Biochemist: The target is an SRPBCC family protein from Actinomycetes.

Target sequence: MSKIERSVIVDRPIGEVFEFIHDPTKDALWQTTIVESKLLTEGPIRAGSQIQEVRRFLGLRVELSYELTEYEPPRRSSVKALSGPFPFSGSYILEPLERATRFTITGDIEAHGFFKLAEPVFARIAARELETNLGHLKDLLEAQEAEGGGE

Starting minibinder: PPSKDEIIDILITLVRVLYKAIPKLMKKIKKNDDGGDDGEENKNLKKKLKILKKIFKKVIKKLQKVLDDD

Structural biologist: Every structure and outcome here comes from computational prediction, with nothing measured in a lab.

Biochemist: What happens when the binder's Lys53 goes to His and Leu67 to Val?

Structural biologist: The pair is predicted to be severely damaging. In the starting design, both sit on the second helix: Lys53 rests against the target's Phe114, while Leu67 lies along its Arg124 and hydrogen-bonds to it through the backbone. The variant has no reliable docking position, so neither change can be singled out.

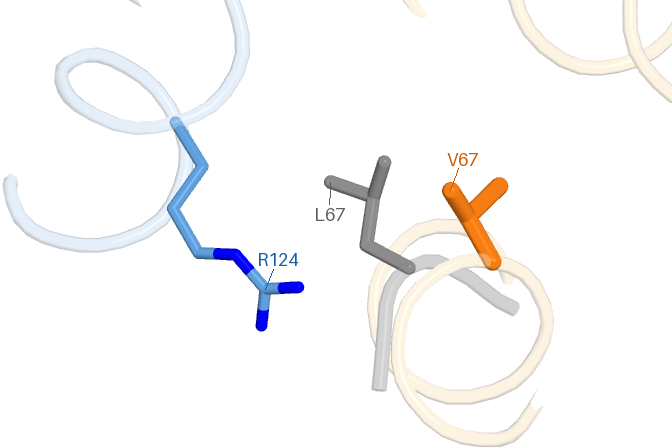
Leu67 to Val near Arg124, overlaid on the earlier pose, with the old side chain gray, the new one orange and the target blue. Each close-up shows one of several predicted models, with close polar atoms joined by dashes; the text goes by what most predictions agree on, which may be fewer bonds.

Biochemist: What about Thr13 to Gly with Pro23 to Lys, on the first helix?

Structural biologist: Computed binding goes up. Gly13 gives up threonine's contact with the target's Leu58, Lys23 touches its Phe115 as proline did, and the binder's Met26 now reaches Phe114. Removing proline may steady the helix, though the changes aren't separated. Both carry forward into the best design so far.

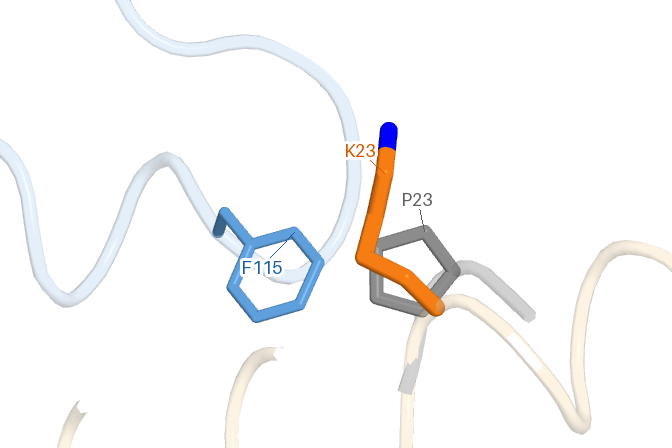
Pro23 to Lys beside Phe115, with the old binder overlaid on the new pose.

Biochemist: And Leu63 to Lys, on the second helix?

Structural biologist: Computed binding falls sharply. Lysine still meets the target's Val121, but it probably brings a charge onto a greasy surface that suits leucine. Despite new contacts elsewhere, the binder's Asp5 and Ile8 also lose hold of the target's Arg128. Leu63 stays.

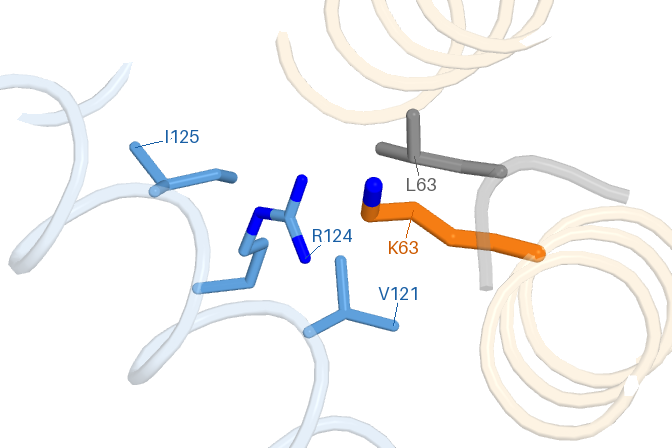
Leu63 to Lys near Val121, Arg124 and Ile125.

Biochemist: Suppose Met26 becomes Glu and Phe56 becomes His.

Structural biologist: That is predicted to be highly damaging, and no credible complex emerges. Met26 touched the target's Phe114, and Phe56, on the second helix, nestled among its Phe114, Phe115, Ala118 and Phe122. Both replacements are more polar, which plausibly suits this oily patch poorly, so both are dropped.

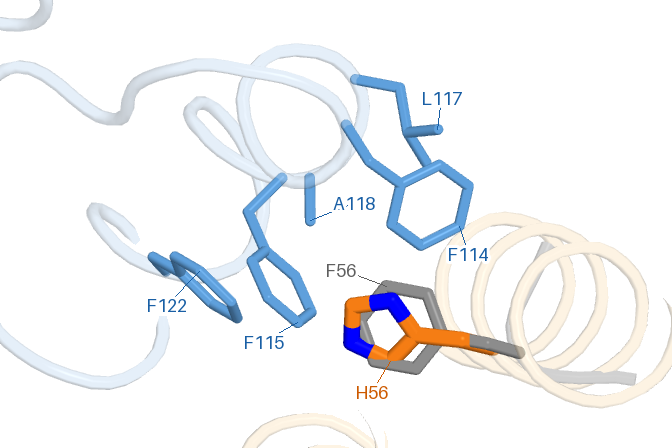
Phe56 to His near Phe114, Phe115 and Phe122, overlaid on the earlier pose.

Biochemist: How does Phe56 to Met do on its own?

Structural biologist: Computed binding drops steeply. Methionine keeps the target's Phe114 and Phe115 but loses Ala118 and Phe122, and the binder's Asp5 loses its salt bridge to Arg128. I infer that being hydrophobic isn't enough here, and that the broad, flat ring fills the site better than a flexible chain.

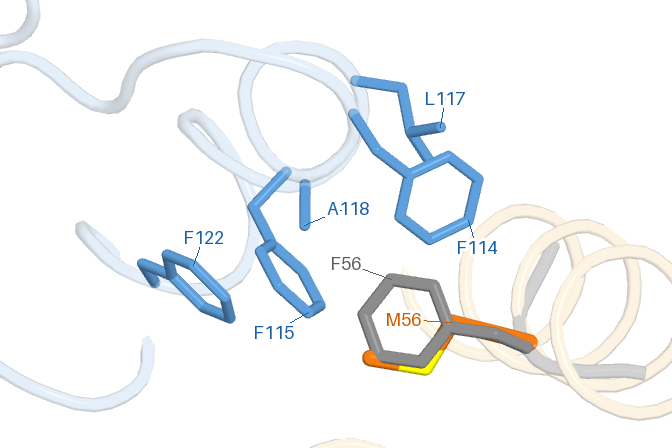
Phe56 to Met among Phe114, Phe115, Ala118 and Phe122.

Biochemist: What does Lys53 to Gln do?

Structural biologist: It is predicted to be tolerated, with no real difference. Glutamine leans on the target's Phe114 just as lysine does, suggesting that the contact doesn't need a positive charge. The best design so far keeps Lys53.

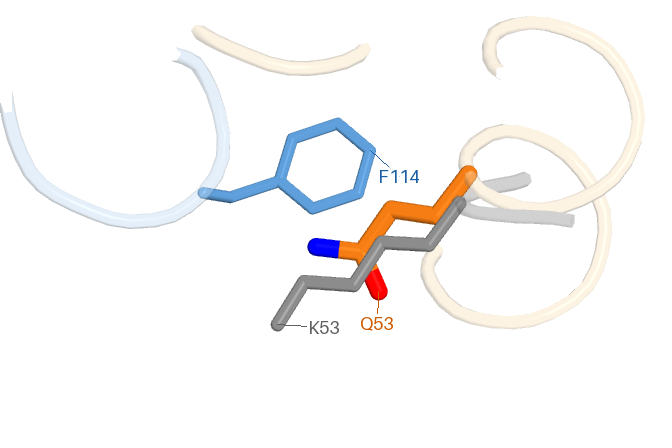
Lys53 to Gln beside Phe114.

Biochemist: How about Lys20 to Glu together with Leu63 to Pro?

Structural biologist: Computed binding goes down a long way. Position 20, on the first helix, trades the target's Leu60 for Val62, and Pro63 only grazes Val121. The binder's Tyr19 also loses Leu58 and Leu60. Proline tends to disrupt a helix, making it a likely suspect, but the charge reversal may contribute. Neither is kept.

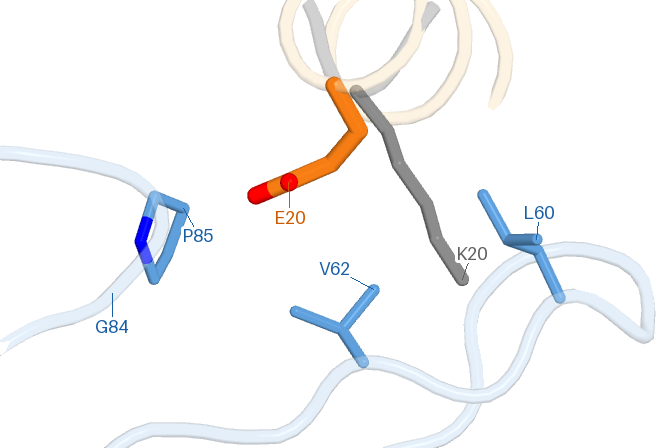
Lys20 to Glu near Leu60 and Val62, with the old binder overlaid on the new pose.

Biochemist: And Phe56 to Asp?

Structural biologist: This is predicted to be very damaging, leaving no dependable pose. A short, charged side chain presumably can't replace the ring's packing, and burying it among the target's phenylalanines would strip away its water with nothing in return.

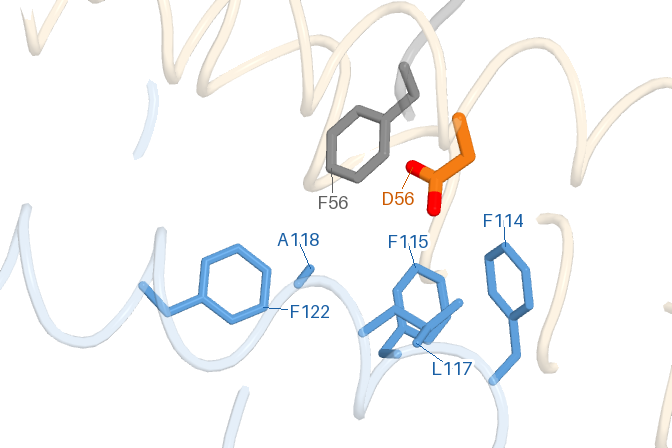
Phe56 to Asp near Phe114, Phe115 and Phe122.

Biochemist: What if Arg16 goes to Met, Phe56 to Met and Lys57 to Gln?

Structural biologist: Computed binding is far lower. Position 16, on the first helix, moves from the target's Leu58 to its Phe57. Met56 again misses Ala118 and Phe122, and the binder's Gln57 keeps Phe114 but loses Leu117. Met56 alone already gives a large predicted loss, so this says little about the other changes. All are discarded.

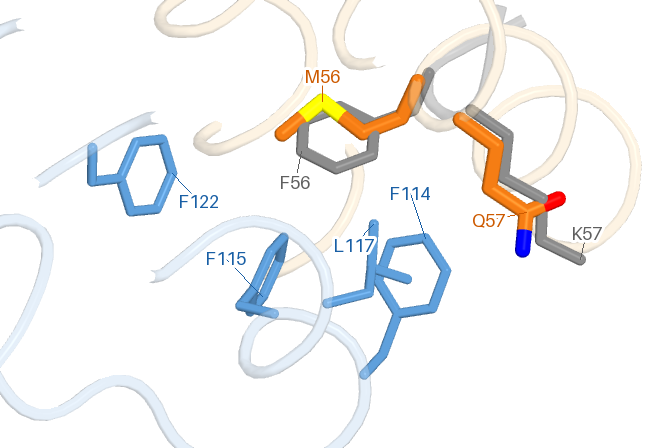
Phe56 to Met and Lys57 to Gln near Phe114, Phe115 and Leu117, with the old binder overlaid on the new pose.

Biochemist: Take Tyr19 to Gln, Asp38 to Phe and Ile51 to Lys.

Structural biologist: The combination is predicted to be advantageous, and the binder shifts on the target. Tyr19 spanned the target's Phe57, Leu58, Leu60, Phe115 and Phe122. The smaller Gln19 keeps Phe115, settles against Pro85 and hydrogen-bonds to its backbone. The binder's Arg16 moves onto Phe57 and Phe86, and its Val17 gains Leu60, while Met26 leaves Phe114.

Position 38, in the binder's loop, and position 51, on its second helix, make no lasting target contact before or after. Gln19 is the tempting explanation, but it isn't isolated. All three join the best design so far.

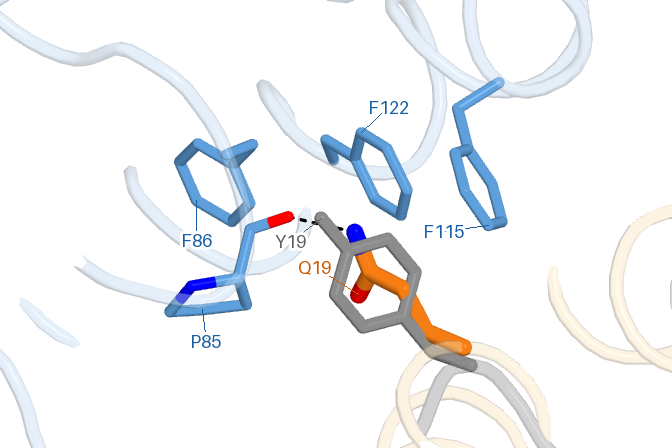
Tyr19 to Gln near Pro85, Phe86, Phe115 and Phe122, with the old binder overlaid on the new pose.

Biochemist: What comes of Leu63 to Ile with Asp68 to Thr?

Structural biologist: Computed binding goes down. Ile63 touches the target's Val121 and Ile125, as leucine does in this pose. Near the binder's end, though, Thr68 merely brushes Arg124, where aspartate formed a salt bridge, and Arg16 loses Phe86. The missing charge pair may matter, as may isoleucine's different shape. Neither change stays.

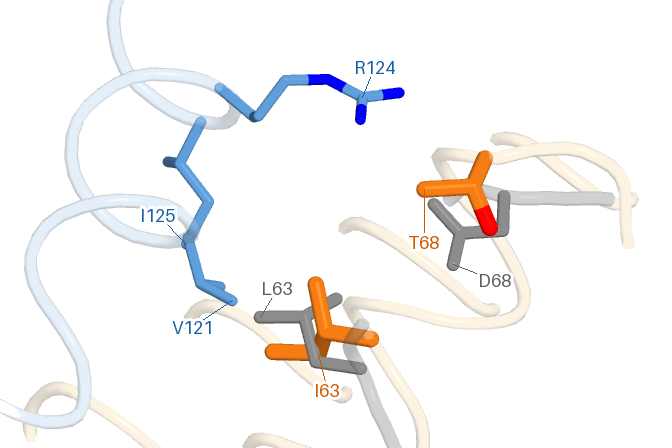
Leu63 to Ile and Asp68 to Thr near Val121, Arg124 and Ile125.

Biochemist: And Gly13 to Lys with Arg16 to Lys?

Structural biologist: They are predicted to be tolerated, with binding about level. Glycine hardly reached the target, whereas Lys13 lies across its Phe57, Leu58 and Leu60 and hydrogen-bonds to the Leu58 backbone. Lys16 keeps Phe57 but swaps Phe86 for Leu60. The added contacts bring no net benefit, so Gly13 and Arg16 remain.

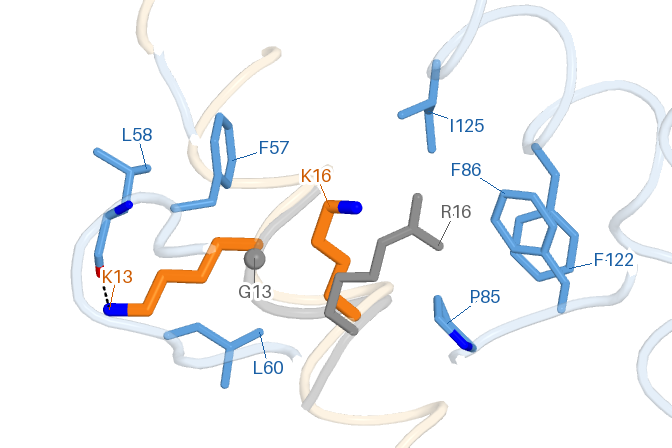
Gly13 to Lys and Arg16 to Lys near Phe57, Leu58, Leu60 and Phe86.

Biochemist: How do Ile22 to Thr and Lys57 to Val fare?

Structural biologist: Computed binding is essentially unchanged. Thr22, on the first helix, keeps the target's Phe115 but loses Phe114, while Val57 covers Phe114 and Leu117 as lysine did. These positions seem to accept smaller side chains, but the variant isn't adopted.

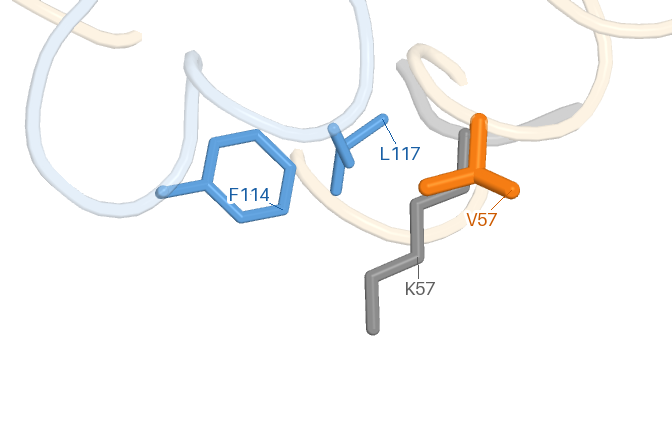
Lys57 to Val beside Phe114 and Leu117.

Biochemist: What about Lys20 to Val?

Structural biologist: That is predicted to be advantageous. Lysine only skimmed the target's Leu60 and Arg61, whereas valine tucks against Leu60, Val62, Pro85 and Phe86. The binder's Val15 also gains Phe122 and Ile125, and its Val17 gains Phe57. A compact nonpolar group seems to fit this hollow between strand and loop better than a long charged one. Val20 enters the best design so far.

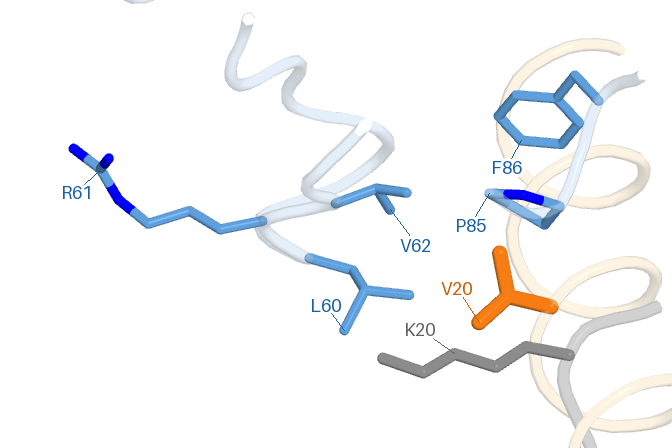
Lys20 to Val among Leu60, Val62, Pro85 and Phe86.

Biochemist: Suppose Ile12 becomes Tyr and Asp68 becomes Pro.

Structural biologist: The pair is predicted to be damaging. Tyr12, on the first helix, keeps the target's Ile125, adds Phe57 and hydrogen-bonds to Glu129, but the binder's Val15 loses Ile125. Pro68 has a backbone hydrogen bond to Arg124 in place of the salt bridge, which the binder's Asp69 takes over. The contacts don't clearly explain the decline, and both changes are dropped.

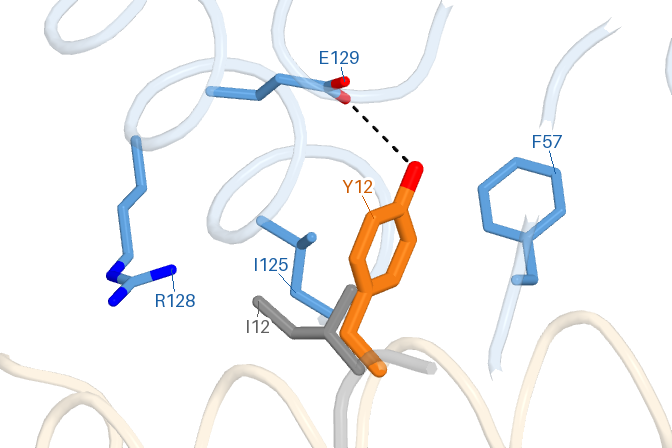
Ile12 to Tyr near Phe57, Ile125 and Glu129.

Biochemist: What happens with Arg16 to Leu, Met26 to Gln and Ile60 to Val?

Structural biologist: Computed binding goes down heavily. Leu16 retains the target's Phe57 and Phe86, and Val60, on the second helix, retains Ala118 and Val121. Met26 is back on Phe114 in the best design so far, but Gln26 scarcely reaches it, and the binder's Val20 loses Phe86. Looser packing could contribute, though these modest differences don't account for so large a loss. None is kept.

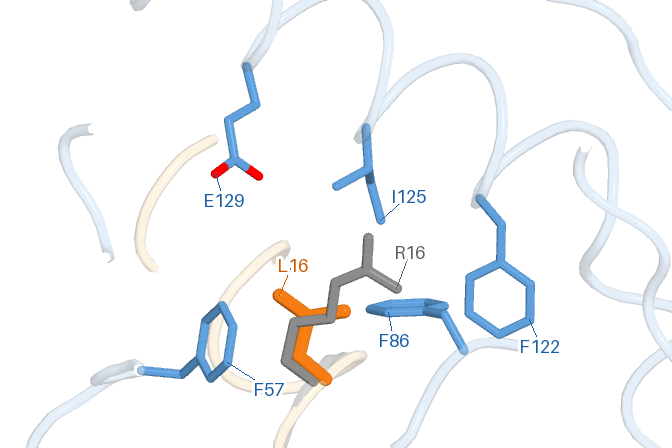
Arg16 to Leu near Phe57 and Phe86.

Biochemist: And Ile22 to Val with Lys23 to Arg?

Structural biologist: Both together are predicted to be tolerated, with no clear gain. Val22 keeps the target's Phe115 and adds Phe114. Arg23 lies against Pro85 and Phe115 like lysine, but lacks its hydrogen bond to the Pro85 backbone. Ile22 and Lys23 stay.

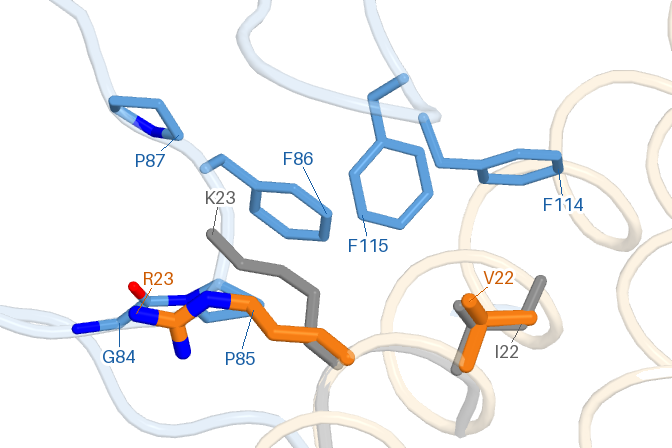
Ile22 to Val and Lys23 to Arg near Pro85, Phe114 and Phe115.

Biochemist: Which design comes out best overall?

Structural biologist: The one combining Thr13 to Gly, Tyr19 to Gln, Lys20 to Val, Pro23 to Lys, Asp38 to Phe and Ile51 to Lys. Its predicted binding is far better than the starting design's, and its interface is confidently modelled.

Final sequence: PPSKDEIIDILIGLVRVLQVAIKKLMKKIKKNDDGGDFGEENKNLKKKLKKLKKIFKKVIKKLQKVLDDD

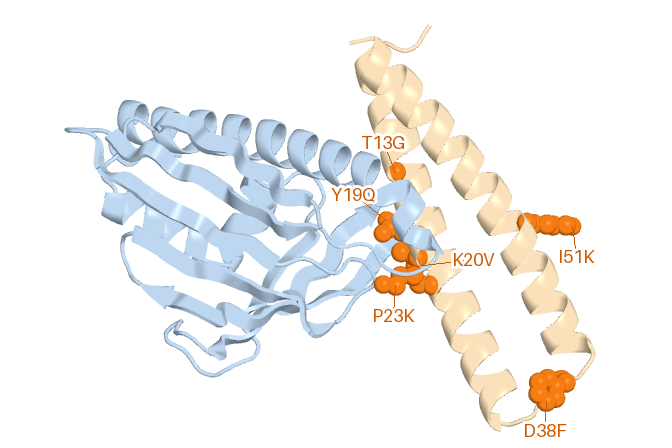
The whole final complex, with the target pale blue, the binder pale orange and the changed side chains as orange spheres.

Biochemist: So what does this target want from a binder?

Structural biologist: The predictions favor two helices covering a mostly hydrophobic face. On the binder's second helix, they favor Phe56 against the target's Phe114, Phe115, Ala118 and Phe122, with nonpolar Ile60 and Leu63 along Val121. On the first, they favor a compact nonpolar residue such as Val20 against Leu60, Val62, Pro85 and Phe86, with Ile12 and Val15 covering Ile125.

Gln19 and Lys23 sit by the target's Pro85 loop and Phe115, though each arrived with other changes. At the edge, the binder's Asp5 and Asp9 pair with Arg128, and Asp68 with Arg124. Binder positions 13, 22, 53 and 57 appear more forgiving.

The predictions argue most clearly against replacing Phe56 with a flexible or charged side chain, or putting a charge at 63. Less certainly, they disfavor proline at 63, polar residues at 26 and losing Asp68. Extra contacts alone don't guarantee better predicted binding.